# Side-chain changes in a minibinder against a CheW-like domain-containing protein

The starting design was a 65-residue minibinder that lay against its target, a CheW-like domain-containing protein, mainly through its first strand and second helix. All structures and outcomes here were computed, not measured.

Target sequence: MSSSRKKVILRTTADATLSGYLPLAGLIENDSVSLLDLSGRVIAIPLASVKTICYVRDFNLTDTLNPERLTRRTFLARPRTEGLWLRITFASGDQLEGLAPLDLSLLDALIHDRGLYLIPPDIRSNTQRLFVPHAAMTGLQLLGVITSPSKAAPAPKPTRPDQNDLFPPND

Starting binder: SRLRYVFGEPVPGTLQVEALARSGDESERYFQELKVEAEQYEGVSFEARRVSDDEILYALTLPLN

Co-folded model of the target and the binder:
Amino acid sequence: MSSSRKKVILRTTADATLSGYLPLAGLIENDSVSLLDLSGRVIAIPLASVKTICYVRDFNLTDTLNPERLTRRTFLARPRTEGLWLRITFASGDQLEGLAPLDLSLLDALIHDRGLYLIPPDIRSNTQRLFVPHAAMTGLQLLGVITSPSKAAPAPKPTRPDQNDLFPPND
Amino acid sequence: SRLRYVFGEPVPGTLQVEALARSGDESERYFQELKVEAEQYEGVSFEARRVSDDEILYALTLPLN
Repeated sequence: MSSSRKKVILRTTADATLSGYLPLAGLIENDSVSLLDLSGRVIAIPLASVKTICYVRDFNLTDTLNPERLTRRTFLARPRTEGLWLRITFASGDQLEGLAPLDLSLLDALIHDRGLYLIPPDIRSNTQRLFVPHAAMTGLQLLGVITSPSKAAPAPKPTRPDQNDLFPPND
Repeated sequence: SRLRYVFGEPVPGTLQVEALARSGDESERYFQELKVEAEQYEGVSFEARRVSDDEILYALTLPLN
């Protein structure tokens, strides 16, 4: 067993969950994910049946509905962390927003990788990162490219001496 | 912030990436770079449609691997 394996909850396209361990990278071989389950067995799961792989703090085994606690699925406002702000649509019509790394060439990743790693909107909950296979997506939207202004931008100055706060600066 | 970006239904076995961008923002610049990069690959198409004075709807369609 590799020490690089992390706790995951894998959700299938049929909405079933499997708990176990996977590495952060190199998780796909022969169009399958080799999940080390909680009993110590390796289960091969076809990538085509995977909806999400959530990297979690805890398995939450008593929660049969949402053990990965991926409850906030959209950002409430423009994200403050740098990244590619994406929205994924699944075949069910479910949507999920997340941040991909800013230095990711999205086209290169879509062509050469089998899916995207995302930071979910609320990393304080159980899921800190997730992988979404490209085959699970029926839509993908780029909502924004977050470079730094929401975190590092200086406070805007008044744009005119004779104006009050009715005309804030544009971003 | 409800987005409805449609260039038609994607062909089975492809993925369509959509963006609605304002002129001059980071999303437009990012998608323009993707357009240039896309010319290096077969089976990748790029479309852009102006939908208002300052808004452009982009779509990139590529085969799934």

On the binder's strand, Glu18 made backbone hydrogen bonds with target Leu140 and Leu142, while Leu15, Val17 and Ala19 packed alongside. On its helix, Tyr30 nestled among target Leu84, Leu106, Leu142 and Val145, and Leu34 met target Leu107. Binder Tyr41, in the following loop, covered target Leu107, Ile111 and His112.

Each candidate changed two binder residues in the incumbent, the best design up to that point.

## Leucine 15 to tyrosine, leucine 60 to isoleucine

With these changes, the candidate was predicted to bind far more weakly than the starting design. Leu15 had rested on target Met137 and Leu140, and Leu60 had grazed target Leu107. No reliable pose emerged, leaving the cause uncertain.

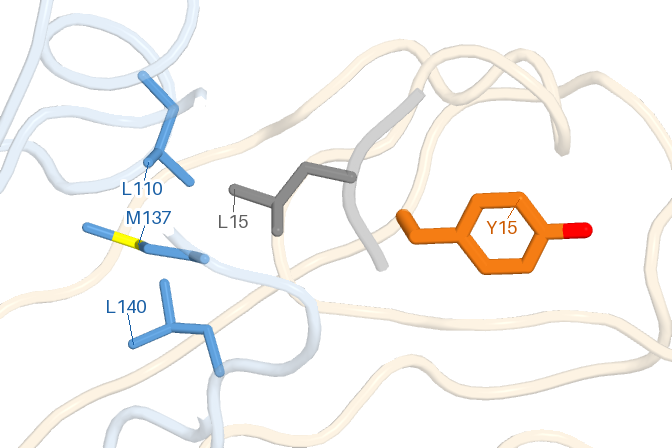
Leucine 15 to tyrosine, overlaid on the earlier pose, with the old side chain gray, the new one orange, and target Leu110, Met137 and Leu140 blue. Each close-up shows one of several predicted models, with close polar atoms joined by dashes; the text follows the consensus of the predictions, so the two can differ.

## Leucine 15 to methionine, serine 27 to tryptophan

This pair made predicted binding worse. Met15 met target His134 instead of Met137 and Leu140, while Trp27 spread across target Leu142 through Val145, where serine had made little contact. The pose shifted, perhaps to accommodate the large ring.

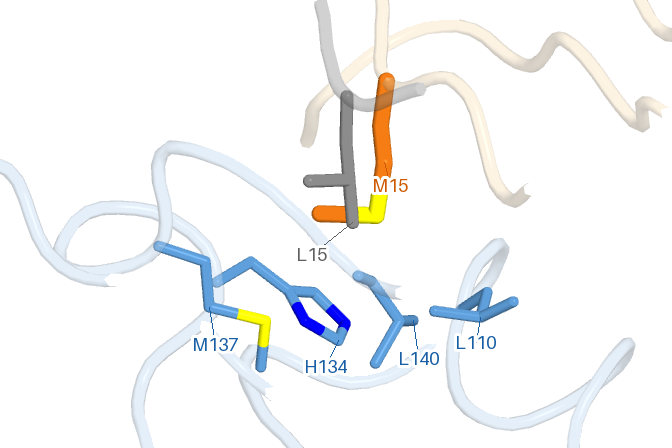
Leucine 15 to methionine, with target Leu110, His134, Met137 and Leu140.

## Alanine 38 to leucine, tyrosine 41 to leucine

When these leucines were introduced, modelled binding was greatly weakened. Tyr41 had offered both a packing surface and a hydrogen bond to target Asp108. The binder adopted a different pose in which neither leucine kept a target contact, though the lost tyrosine could not be blamed separately from the added bulk at 38.

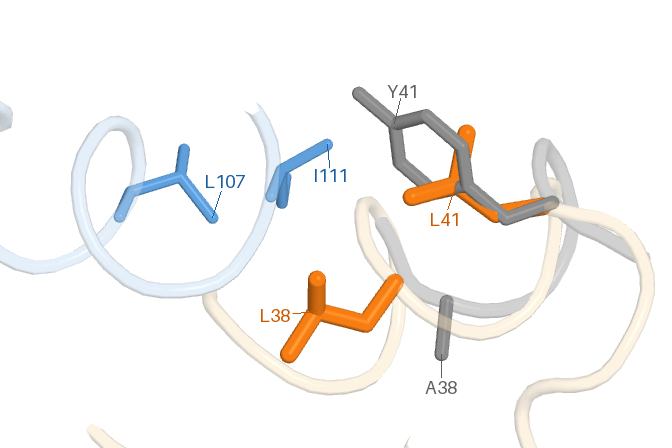
Tyrosine 41 to leucine and alanine 38 to leucine near target Leu107 and Ile111, with the old binder overlaid on the new pose.

## Serine 1 to aspartate, valine 44 to phenylalanine

This candidate was predicted to bind more strongly and became the incumbent. Asp1 formed a salt bridge with target Arg87, where serine had no lasting contact. Val44 had brushed target Leu107 and Ile111, but Phe44 had no steady partner.

The pose also shifted, moving binder Tyr30's hydrogen bonding from the backbone of target Leu104 and Leu106 to that of Asp103. The charge pairing may have helped, but neither change was tested alone.

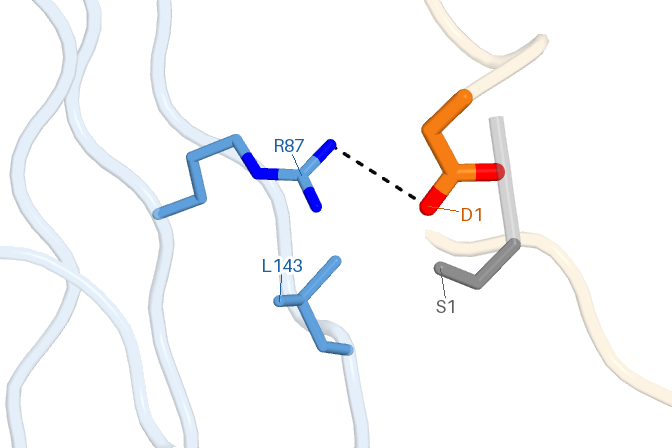
Serine 1 to aspartate near target Arg87 and Leu143, with the old binder overlaid on the new pose.

## Leucine 20 to valine, glutamate 26 to phenylalanine

These changes made computed binding worse. Position 20 still only skimmed target Leu142, while Phe26 kept target Val145 and added Thr147. However, the binder shifted and lost its Asp1 salt bridge, so the extra packing may have come at a cost elsewhere.

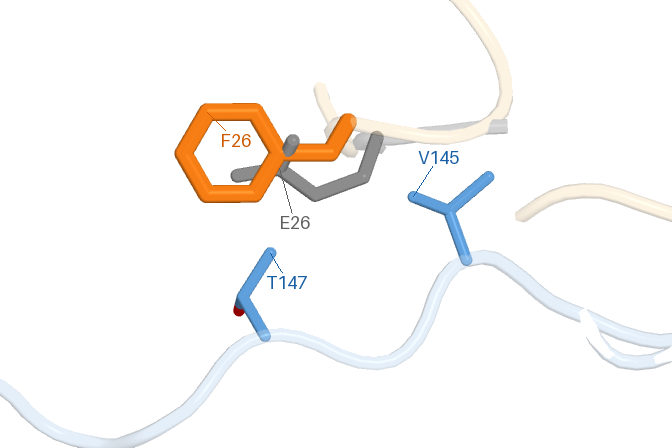
Glutamate 26 to phenylalanine, with target Val145 and Thr147.

## Tyrosine 30 to serine, phenylalanine 44 to isoleucine

With this pair introduced, predicted binding fell sharply, and the binder could not be placed with confidence. Tyr30 had touched target Leu84, Leu104, Leu142 and Val145, whereas Phe44 had no stable contact. Serine's inability to cover that hydrophobic patch seemed the likelier cause.

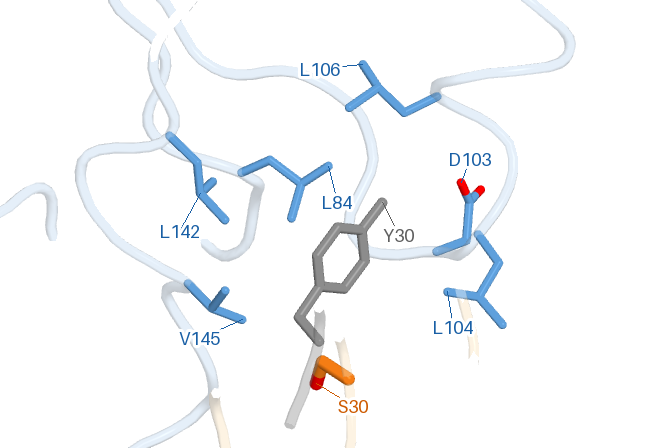
Tyrosine 30 to serine, overlaid on the earlier pose, with target Leu84, Asp103, Leu104, Leu142 and Val145.

## Valine 17 to isoleucine, glutamate 28 to aspartate

This candidate was expected to bind more strongly, and both changes were kept. Ile17 packed against target Leu140 as valine had, and position 28 remained off the interface. Isoleucine's extra carbon may have improved the hydrophobic fit, but the contacts showed no clear reason for the gain.

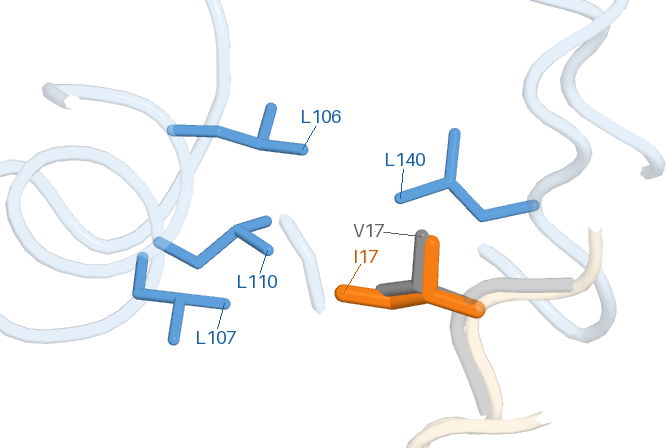
Valine 17 to isoleucine, with target Leu106, Leu107, Leu110 and Leu140.

## Tyrosine 30 to alanine, asparagine 65 to aspartate

Together these made predicted binding much worse. Ala30 scarcely reached target Leu142 and Val145, giving up the ring's packing and the hydrogen bond to target Asp103. Asp65 also lost asparagine's hydrogen bonds to target His134 and the Met137 backbone, so both changes could have contributed.

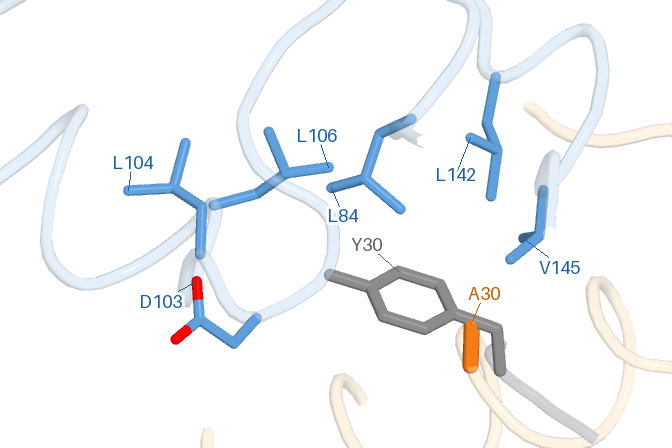
Tyrosine 30 to alanine, with target Leu84, Asp103, Leu104, Leu142 and Val145.

## Tyrosine 30 to asparagine, phenylalanine 31 to tyrosine

When these went in, computed binding was severely weakened, and no dependable pose was found. Phe31 had only brushed target Leu142 in the incumbent. Suspicion therefore fell more on Asn30, which can form hydrogen bonds but lacks tyrosine's reach and nonpolar surface.

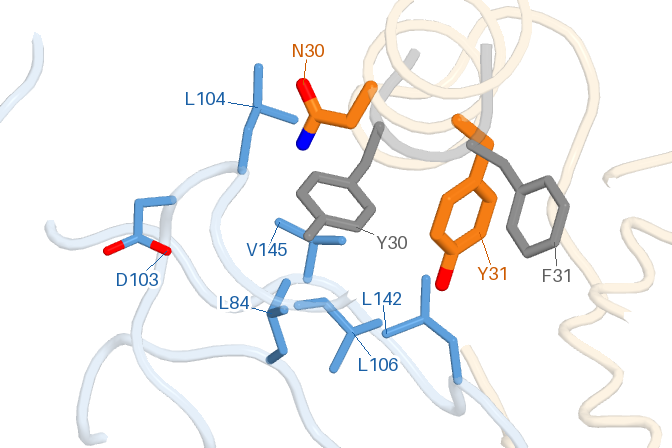
Tyrosine 30 to asparagine and phenylalanine 31 to tyrosine, overlaid on the earlier pose, with target Leu84, Leu104, Leu142 and Val145.

## Glutamate 26 to arginine, serine 27 to proline

This candidate was predicted to bind about as strongly as the incumbent, which stayed. Arg26 retained contact with target Val145 and Thr147 but brought a positive charge near target Arg78. Pro27 leaned on target Val145, possibly offsetting some repulsion.

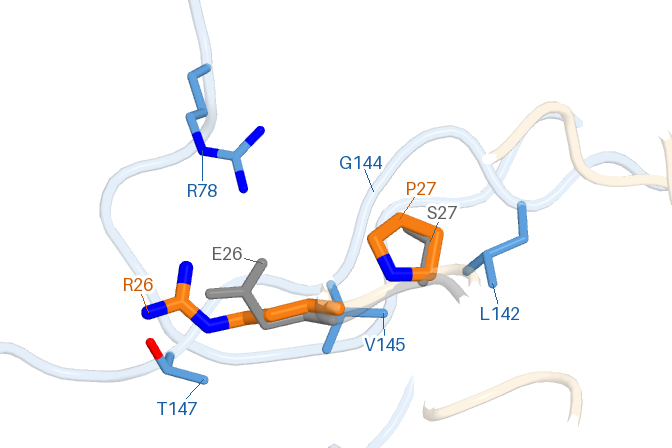
Glutamate 26 to arginine and serine 27 to proline, with target Arg78, Val145 and Thr147.

## Serine 27 to isoleucine, leucine 64 to asparagine

These changes made little difference to modelled binding and were not kept. Ile27 settled against target Gly144, which serine had only grazed. Asn64 lost leucine's contacts with target Leu110 and His134, so a gain and a loss may have cancelled.

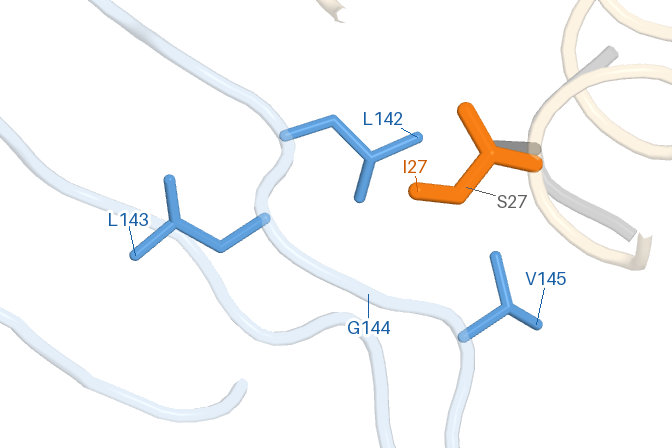
Serine 27 to isoleucine, with target Leu142, Leu143, Gly144 and Val145.

## Glutamate 18 to leucine, serine 27 to valine

When this pair was introduced, predicted binding improved, giving a new incumbent. Leu18 preserved the hydrogen bonds to target Leu140 and Leu142, which used only backbone atoms. Val27 packed against target Gly144. Glycine has no side chain, so it plausibly left room for a compact nonpolar neighbour, though either change could have supplied the gain.

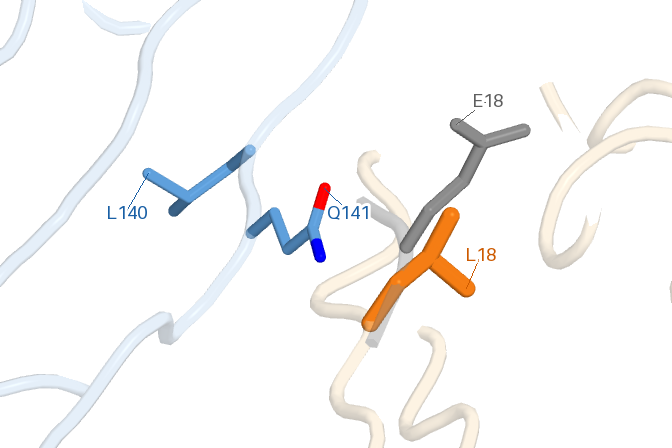
Glutamate 18 to leucine, with target Leu140 and Gln141.

## Glutamine 16 to tryptophan, serine 23 to glutamate

This candidate was expected to bind more weakly than the incumbent. Trp16 gained a backbone hydrogen bond with target Leu140, and position 23 stayed out of contact. Binder Leu62 came off target Leu107, but the contacts at the changed positions did not explain the decline.

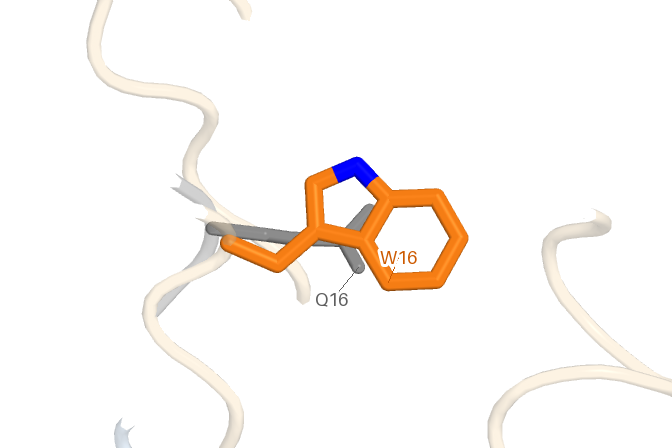
Glutamine 16 to tryptophan, with no target residue near enough to draw.

## Arginine 29 to lysine, leucine 64 to valine

These changes left computed binding about the same, and the incumbent stood. Neither residue at 29 engaged the target. Val64 lost target Ile111 but stayed against His134 and made a backbone hydrogen bond to it, perhaps an even trade.

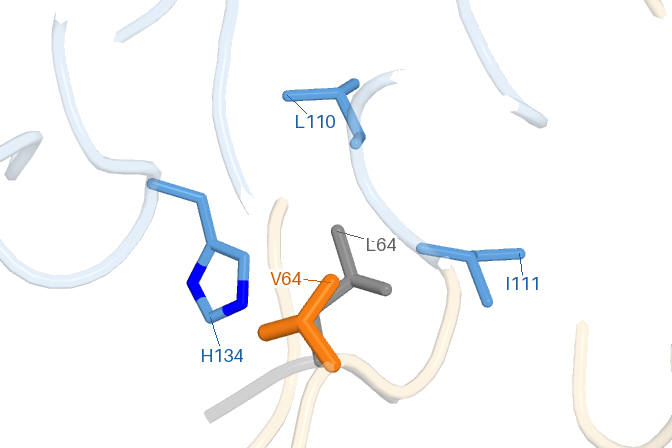
Leucine 64 to valine, with target Leu110, Ile111 and His134.

## Glutamate 39 to lysine, leucine 57 to alanine

With these introduced, predicted binding was essentially unchanged, and neither was retained. Both positions lacked steady target contacts before and after, which probably explains why even a charge reversal mattered little.

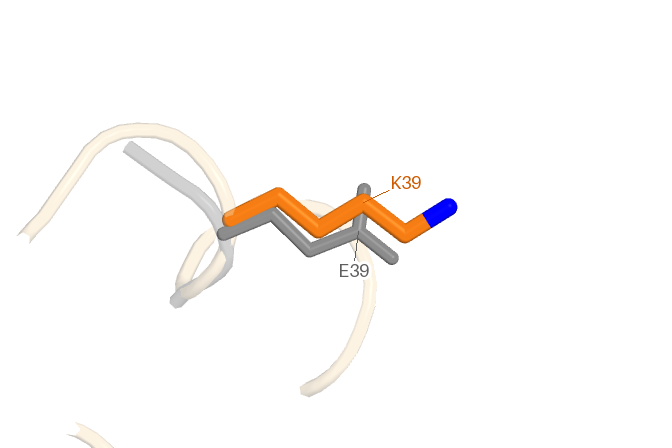
Glutamate 39 to lysine, with the old binder overlaid on the new pose and no target residue near enough to draw.

## Leucine 18 to phenylalanine, leucine 60 to aspartate

This candidate was predicted to bind far more weakly and yielded no trustworthy pose. Leu18 had paired with the target's strand, and Leu60 had rested on target Leu107. Placing a carboxylate against a hydrophobic surface was probably costly, although the phenylalanine could also have been responsible.

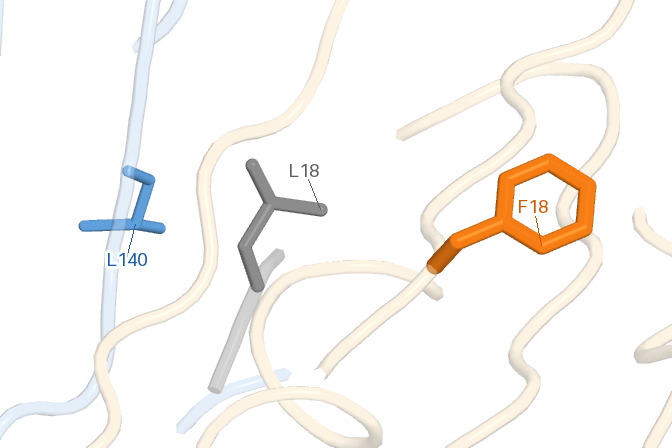
Leucine 18 to phenylalanine, overlaid on the earlier pose, with target Leu140.

## Glutamate 33 to glutamine, phenylalanine 46 to glutamine

This pair made no appreciable difference to modelled binding and was not kept. Gln33 lost glutamate's packing against target Leu104, and position 46 remained out of contact. Binder Tyr30 exchanged its hydrogen bond to the target Asp103 backbone for bonds to Leu104 and Leu106, which may have compensated.

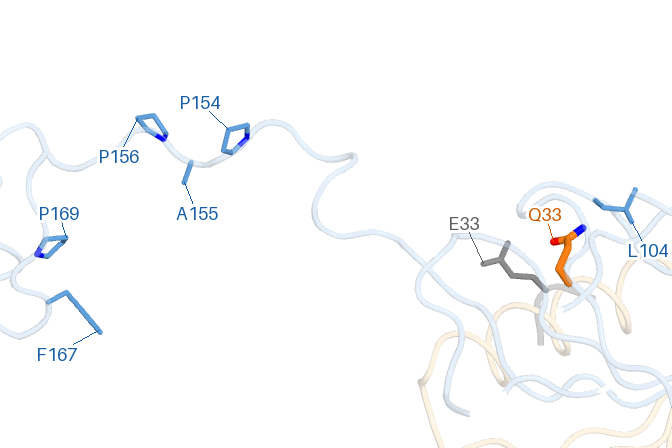
Glutamate 33 to glutamine, with target Leu104, Pro154, Ala155, Pro156, Phe167 and Pro169.

## The final design and what the target wants

The best design overall was predicted to bind far better than the start, with a confidently modelled interface. It carried serine 1 to aspartate, valine 17 to isoleucine, glutamate 18 to leucine, serine 27 to valine, glutamate 28 to aspartate and valine 44 to phenylalanine.

Final binder: DRLRYVFGEPVPGTLQILALARSGDEVDRYFQELKVEAEQYEGFSFEARRVSDDEILYALTLPLN

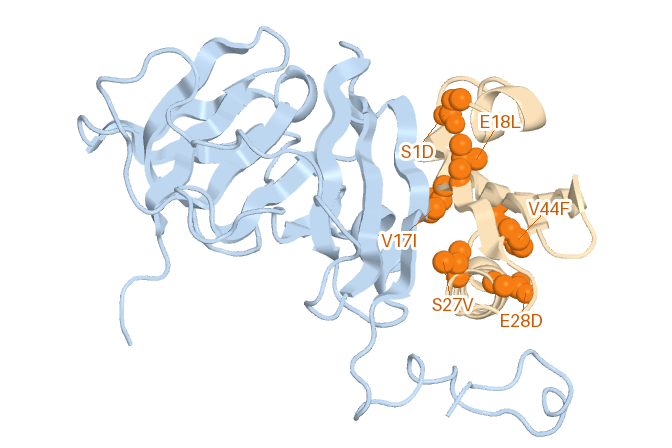
The final complex, with the target pale blue, the binder pale orange and side chains that differ from the start as orange spheres.

The predictions favored a binder strand paired through the backbone of position 18 with target Leu140 and Leu142. Beside it, aliphatic Leu15 and Ile17 covered target Leu106, Leu110, Met137 and Leu140. On the binder's helix, they favored tyrosine at 30, combining hydrophobic packing with a hydrogen bond to the target backbone, and a compact valine at 27 against target Gly144. Binder Leu34, Tyr41, Leu60 and Leu62 gave target Leu107 a largely nonpolar surround. Position 64 was more forgiving, and the Asp1 salt bridge was not among the final contacts.

Because changes came in pairs, the cautions are inferences. The predictions argued against small side chains at binder position 30, removing Tyr41, replacing Leu15 or Leu60, and adding aromatic bulk at 16, 18, 26 or 27. An extra local contact did not reliably improve predicted binding, so any gain should be weighed against what moves elsewhere.